The target was an XRE family transcriptional regulator from Burkholderiaceae, or possibly one domain of it.

Target sequence: MDVFGERLKSERSRLGLNQAEFAALGGVKQHAQFQYEKGMRRPNSDYLSAITAAGVDAYYLLTGEKASRLENEDEQRVVAGLRELDAGKRAALLTLIEAFTDLPQQ

Starting binder sequence: SRRRRDEAAFRRNTEDLARLLHPGQADEPMRIVSPQVDALIESSSDREVGIFARIFADLVRRAAA

Predicted starting complex, target first:
């Protein structure tokens, strides 16, 4: 069972998007999105950076820790801080965060 | 200087996060992440390093909660 893929699907459902629409946010084709959600393929940090810019909580995807709906300003500051960075720095920082939670890279 | 303080804070926060996520076993995660932390500091502006420090301070608070 692929917990990352389930979280990714959960974020897509939260945003009300189908796989083709969500894939476009990440700069990939629908088939790649299907593979990510099924755990057949792990997305790279460029994909994670792009969907974060579009409002996806990448910290939740990587760790399973979700910000409360009733607002935790510290948790929301992580998402906002990641969005302040340019795409390259955001991708590098997400790679760093991933290293703490999932040592293997794909 | 502010830059030096932000660098120190970023490094400290990554160490704290490793210890919180891997209690008693933080050596391997830190070994893996230290070159990435160094590379980010070296390639980034003072403003960017401040953002890194703030992000990781928030991550430490989340992990400690």

All structures and outcomes here were computed rather than measured, so every statement about binding is a prediction from a modelled interface.

The first design carried Ile32Thr, at a position in the binder's second helix that rested against target Leu103. The mutation was predicted to be tolerated, with no clear gain, and the starting binder remained the parent sequence. Threonine made no lasting target contact, suggesting that the original one mattered little.

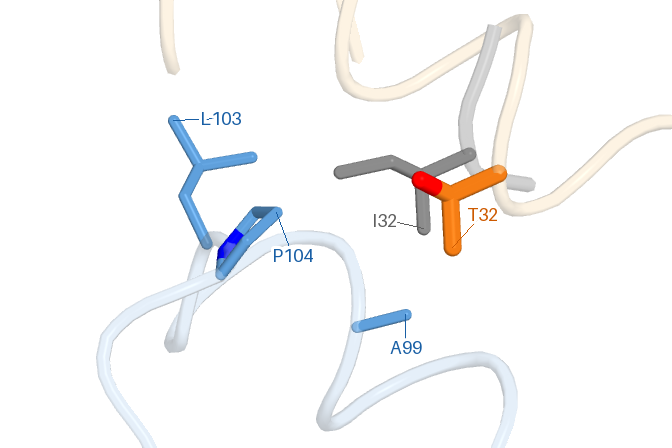
Ile32Thr beside target Ala99, Leu103 and Pro104, with the old side chain in gray, the new one in orange and target residues in blue. In every panel, a dashed line is a polar contact in that particular model; the text goes by what most predictions agree on, which may be fewer bonds.

The next design combined Ser44Trp/Phe56Ile/Arg62Glu. Ser44, in a loop, grazed target Lys89. In the third helix, Phe56 lay among target Leu93, Leu96, Ile97 and Phe100, and Arg62 met target Tyr59 and Glu75. The combination ranked far lower and could not be placed reliably on the target. Isoleucine may have underfilled the hydrophobic site, and glutamate may have repelled Glu75, but neither was tested alone.

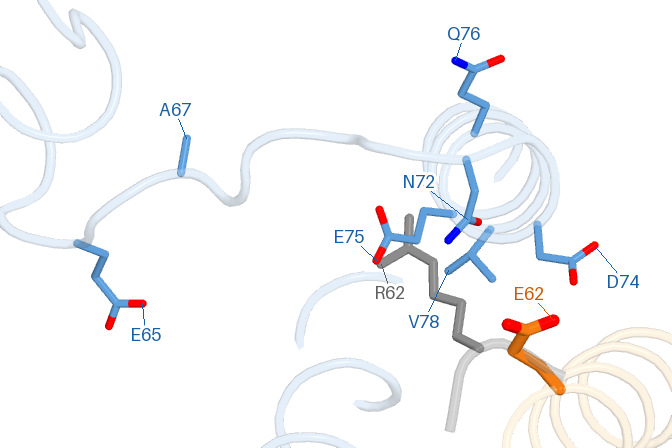
Arg62Glu with target residues including Glu65, Asp74 and Glu75.

Val33Leu/Phe56Arg changed the same phenylalanine along with a second-helix valine that touched target Leu96, Ala99 and Phe100. This was a much poorer predicted binder, with no dependable bound arrangement. Burying a charge among nonpolar side chains is costly, making arginine the likelier cause, although the larger leucine could have contributed.

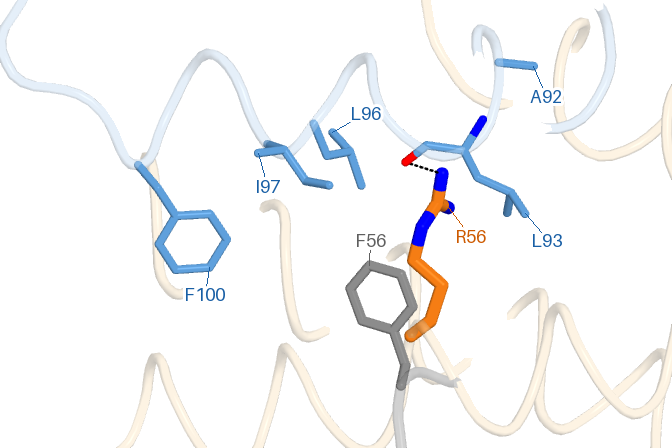
Phe56Arg among target Leu93, Leu96, Ile97 and Phe100.

Phe10Met/Gln36Asp/Leu59Tyr involved all three binder helices. Phe10 and Gln36 both leaned on target Leu96, while Leu59 contacted target Tyr59, Val78 and Ile97. The modelled interface deteriorated sharply, leaving the binder's position uncertain. A carboxylate beside Leu96 and a bulky ring in a leucine's space were both plausible liabilities.

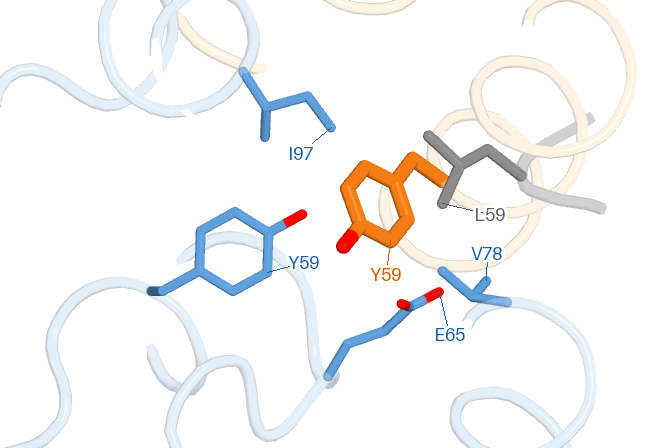
Leu59Tyr near target Tyr59, Val78 and Ile97.

Phe56Asp/Leu59Asp/Arg61Met replaced the third helix's hydrophobic Phe56 and Leu59, which shared target Ile97, and an arginine close to the like charge of target Arg77. The set was predicted to be severely damaging, and no credible complex emerged. Any relief of repulsion at position 61 was probably outweighed by the cost of stripping water from the aspartates.

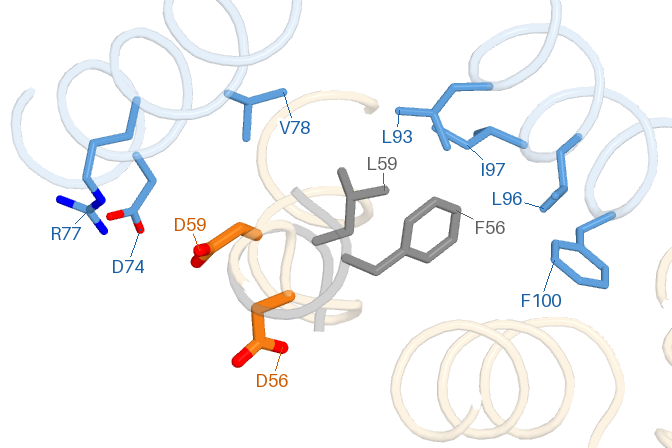
Leu59Asp and Phe56Asp with target Val78, Leu93, Leu96, Ile97 and Phe100.

Asp58Ala removed a third-helix carboxylate that formed a salt bridge with target Arg77 but also sat near target Asp74. The mutation was predicted to be advantageous and entered the parent sequence. Alanine nestled against Asp74, and binder residues 48, 51 and 55 gained contacts with target Leu85, Gly81 and Val78, respectively. Relief of charge repulsion, perhaps helped by alanine's preference for helices, apparently outweighed the lost salt bridge.

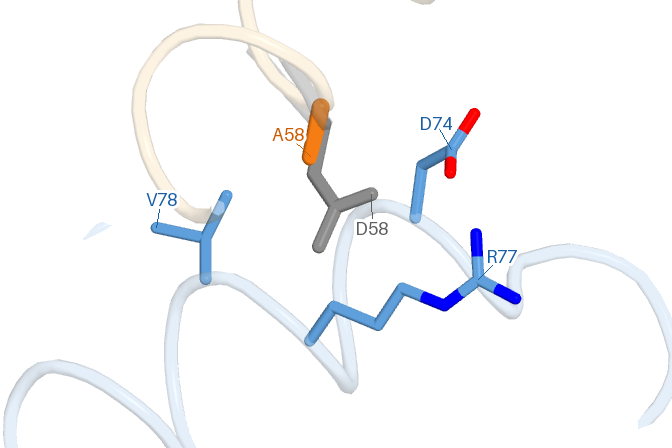
Asp58Ala beside target Asp74, Arg77 and Val78.

In Leu40Phe/Arg47Lys/Phe52Tyr, the original Leu40 only brushed target Lys89, Ala92, Leu93 and Leu96. Arg47 paired with target Glu84, and Phe52 lay against target Leu85 and Leu93. The ranking hardly moved, so the parent sequence stood. Phe40 engaged Ala92, Leu93 and Leu96 more fully, and Tyr52 kept the old ring's partners. However, Lys47 lost the salt bridge, and binder Phe10 and Val37 lost contact with Leu96, so gains and losses may have cancelled.

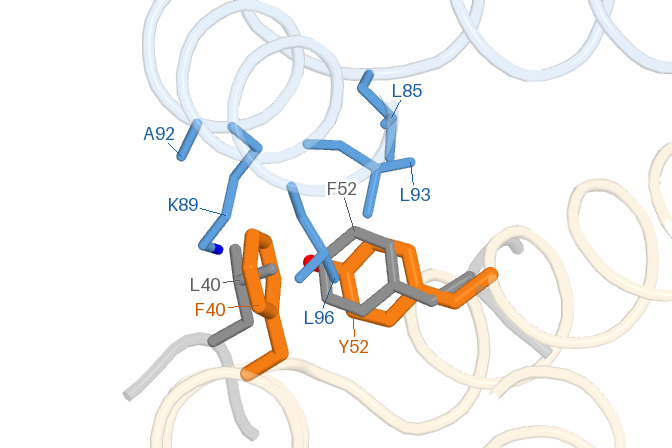
Leu40Phe and Phe52Tyr with target Leu85, Ala92, Leu93 and Leu96.

Ile32Val/Phe52Met altered an isoleucine that now scarcely reached target Leu103, and the ring against target Leu85 and Leu93. The pair was predicted to be tolerated but was not carried forward. Val32 had no persistent partner, and Met52 retained only Leu93. Position 52 thus seemed to need hydrophobic bulk more than an aromatic ring.

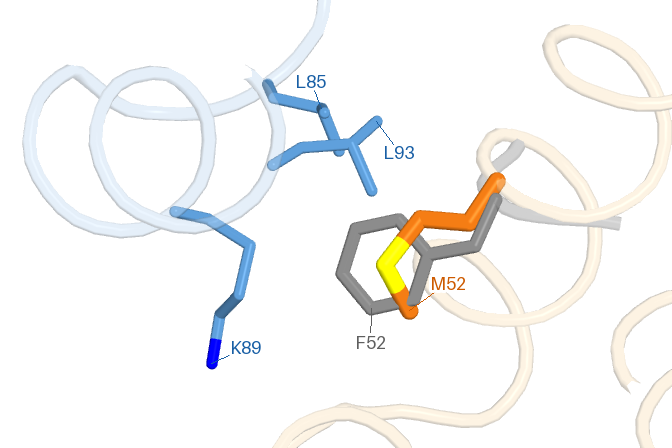
Phe52Met near target Leu85, Lys89 and Leu93.

Gln36Met/Ile55Val changed the glutamine on target Leu96 and a third-helix isoleucine touching target Val78, Gly81, Leu82 and Leu93. The modelled interface improved, and both mutations joined the parent sequence. Met36 extended across target Thr95, Leu96 and Ala99, Val55 gave up Leu82, and binder Leu40 settled onto Leu96. Methionine plausibly suited this largely nonpolar surface better than an amide, though the mutations' separate contributions were unknown.

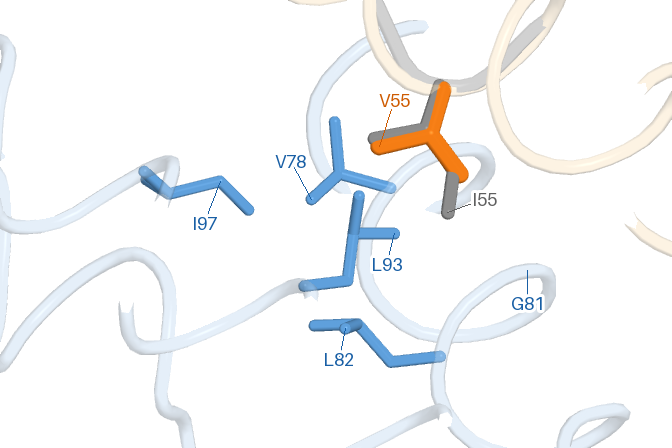
Ile55Val with target Val78, Gly81, Leu82 and Leu93.

Leu40Lys then replaced that second-helix leucine on target Leu96. The design ranked far below the parent sequence and had no trustworthy placement. Here a single mutation was responsible, probably because it brought a positive charge to a hydrophobic patch, with target Lys89 also nearby.

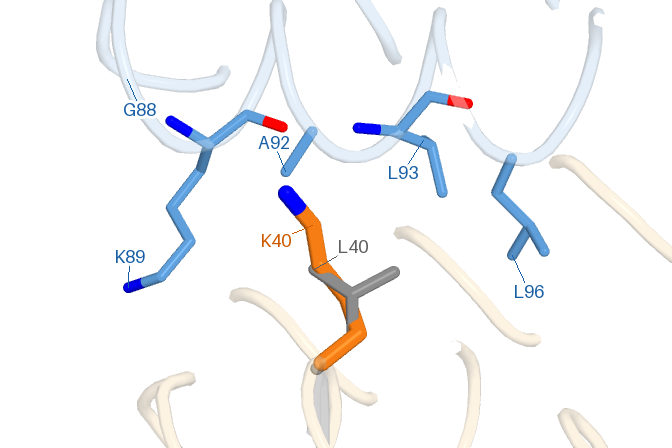
Leu40Lys laid onto the earlier design's pose, near target Lys89, Ala92, Leu93 and Leu96.

Leu40Met/Arg47Asn/Arg61Ala changed the same leucine and two third-helix arginines. Arg47 formed a salt bridge with target Glu84, and Arg61 now formed one with target Asp74 while remaining near Arg77. The result was a poorer predicted binder. Met40 reached target Ala92, Leu93 and Leu96, and several binder residues gained contact with Leu103, but Asn47 had no stable partner and Ala61 only skimmed Asp74. Losing the salt bridges may have cost more than the added packing returned.

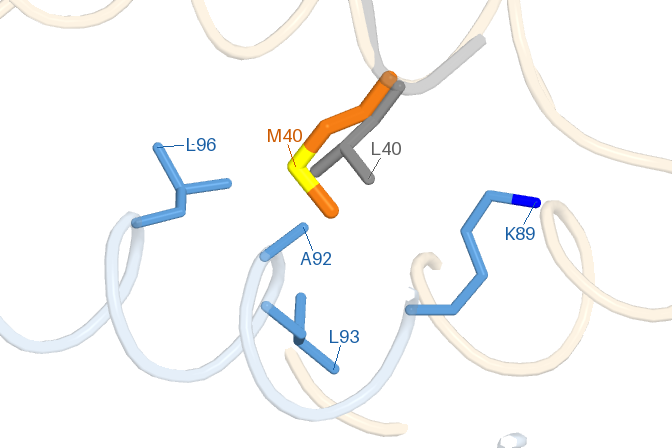
Leu40Met beside target Ala92, Leu93 and Leu96.

His22Tyr/Glu28Arg altered a loop histidine that hydrogen-bonded to the backbone of target Phe100, and a second-helix glutamate with no regular target contact. The design ranked about level with the parent sequence, which was retained. Tyrosine preserved the hydrogen bond and added contact with target Leu103, while arginine found no partner. Extra contact at this edge evidently brought little.

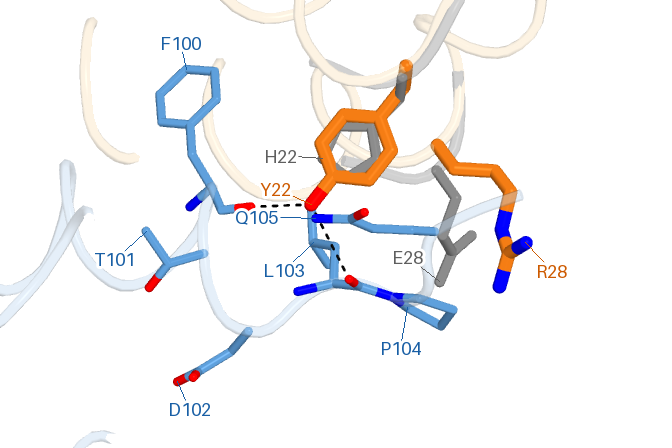
His22Tyr and Glu28Arg near target Phe100, Leu103 and Pro104.

Glu28Arg/Pro29Leu changed adjacent second-helix residues, neither of which consistently touched the target. The modelled interface neither improved nor deteriorated appreciably, and the parent sequence stayed. Leu29 reached target Phe100, but Arg28 remained unengaged. The new hydrophobic contact was apparently too little to shift the prediction.

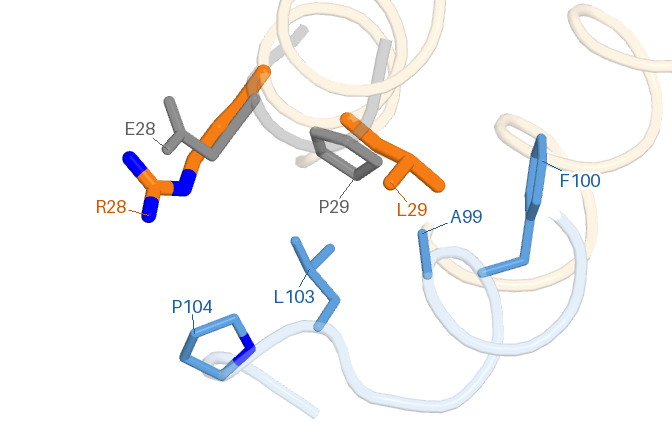
Pro29Leu and Glu28Arg with target Phe100, Leu103 and Pro104.

Leu17Met/Leu40Val/Ile51Leu exchanged one hydrophobic residue for another in each helix. Leu17 touched target Phe100, Leu40 touched target Leu96, and Ile51 lay along target Gly81, Glu84 and Leu85. Together the mutations were predicted to be strongly damaging. Met17 kept its partner, but Val40 lost Leu96 and merely grazed Ala92, while Leu51 lost Gly81. Valine may have been too short, although these modest contact changes did not fully explain so large a drop.

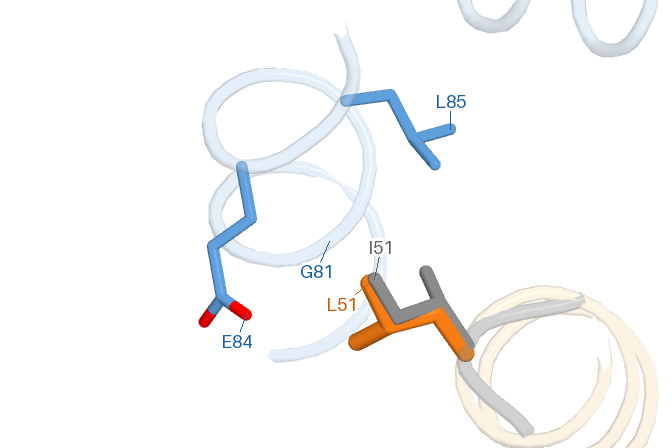
Ile51Leu beside target Gly81, Glu84 and Leu85.

Glu28Arg/Pro29Leu/Arg62Leu revisited the unengaged pair and also replaced Arg62. That arginine now touched target Tyr59, formed salt bridges with target Glu65 and Glu75, and hydrogen-bonded to target Asn72. The design was a better predicted binder and became the parent sequence. Leu62 lay against target Asp74 and Glu75, and Leu29 against Phe100 and Leu103. Arg28 hydrogen-bonded to the backbone of target Pro104 and Gln106.

Because the pair alone had been neutral, Arg62Leu made the difference in this background. Exposed salt bridges can be worth little once desolvation and lost flexibility are paid for, and leucine may have let the binder seat differently, engaging the target's tail.

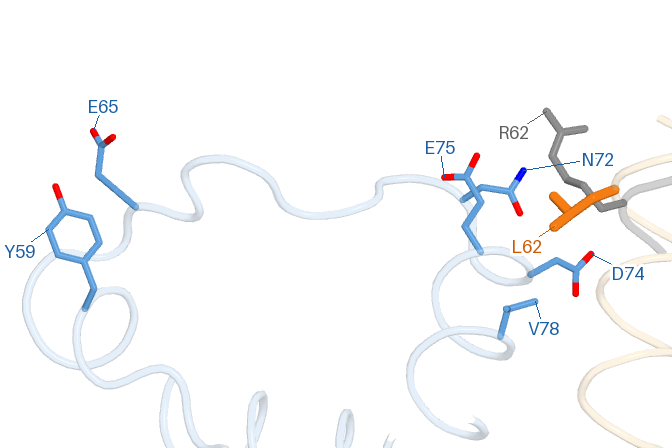
Arg62Leu among target Tyr59, Glu65, Asn72, Asp74 and Glu75.

Leu21Trp/Leu29Ile/Ala58Gln changed a first-helix leucine on target Phe100, the leucine spanning target Phe100 and Leu103, and the alanine against target Asp74. This design ranked lower. Trp21 added target Thr63 and Thr101, but Ile29 lost Leu103, Gln58 traded Asp74 for Arg77, and binder Ile51 lost Glu84. The larger side chains may have disturbed the fit, though no single mutation could be blamed.

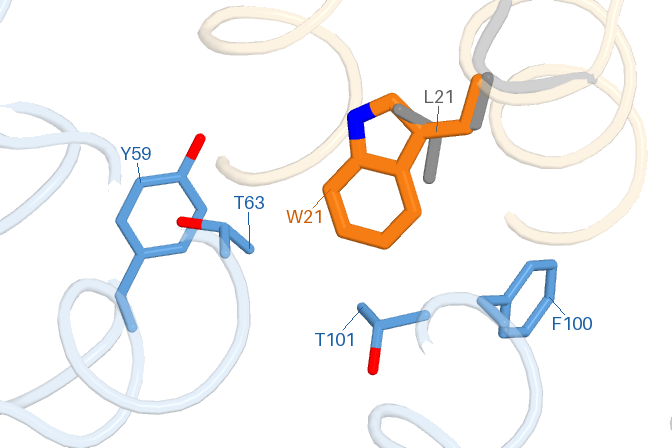
Leu21Trp with target Thr63, Phe100 and Thr101, the old binder laid onto the new pose.

Met36Gln/Leu62Arg restored two starting residues, replacing the methionine across target Thr95, Leu96 and Ala99 and the leucine against target Asp74 and Glu75. The modelled interface deteriorated. Gln36 kept only Leu96, while Arg62 hydrogen-bonded to target Tyr59 and formed a salt bridge with target Glu71. The result agreed with a preference for nonpolar side chains at these positions, without separating their effects.

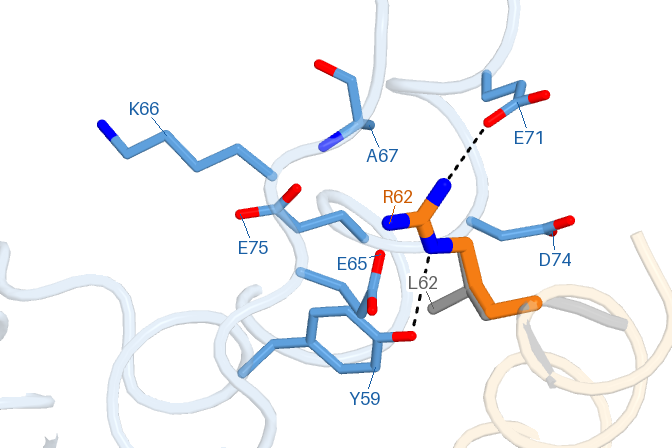
Leu62Arg near target Tyr59, Glu71 and Asp74, with the old binder laid onto the new pose.

Leu17Gln/Arg61Ile replaced a first-helix leucine on target Phe100 and the arginine that paired with target Asp74 near Arg77. The design ranked far lower, with no convincing bound position. Glutamine probably suited the aromatic contact poorly and isoleucine could not form the salt bridge, so either mutation might have been responsible.

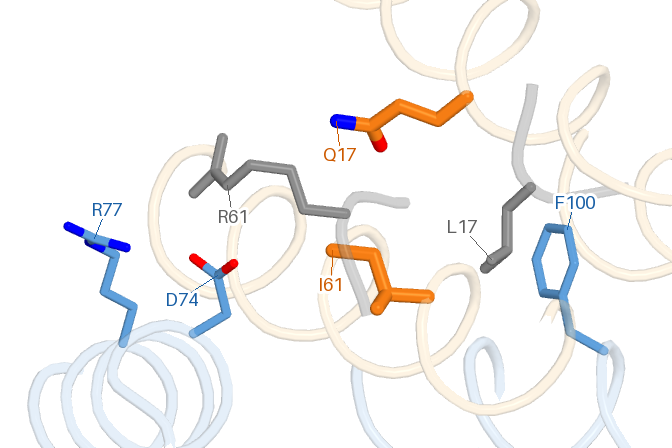
Arg61Ile and Leu17Gln laid onto the earlier design's pose, with target Asp74, Arg77 and Phe100.

The best design overall carried Glu28Arg/Pro29Leu/Gln36Met/Ile55Val/Asp58Ala/Arg62Leu. It was a far better predicted binder than the starting sequence, and its interface was modelled with confidence.

Final binder sequence: SRRRRDEAAFRRNTEDLARLLHPGQADRLMRIVSPMVDALIESSSDREVGIFARVFAALVRLAAA

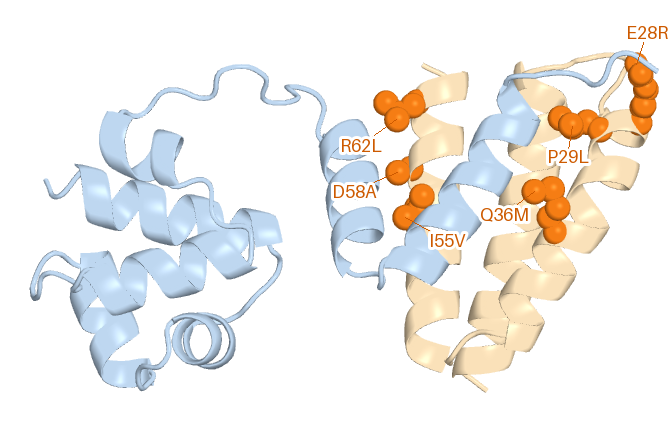
The final complex, with the target in pale blue, the binder in pale orange and side chains that differ from the start as orange spheres.

The predictions favored hydrophobic coverage of target Leu93, Leu96, Ile97 and Phe100. Binder Phe56 touched this whole patch, and every design that replaced it ranked far lower, though always alongside other mutations. Phe10, Val33, Met36, Val37 and Leu40 surrounded target Leu96, while leucines 17, 21 and 29 met target Phe100. Along the binder's third helix, Ile51, Phe52, Val55 and Leu59 extended the nonpolar surface toward target Val78, Gly81 and Leu85. Position 40 appeared to need a hydrophobic side chain at least as long as leucine. Position 52 also accommodated tyrosine or methionine, and position 32 was permissive.

Near target Asp74 and Glu75, the models favored alanine at binder position 58 and leucine at 62, despite the salt bridges given up. Keeping Arg47 and Arg61 opposite target Glu84 and Asp74 was supported only by combined mutations. At the target's tail, His22 and Arg28 supplied hydrogen bonds to the backbone. Above all, the predictions argued against charged or polar groups on the hydrophobic face, against an acid at position 58, and against assuming that an added contact makes a better interface.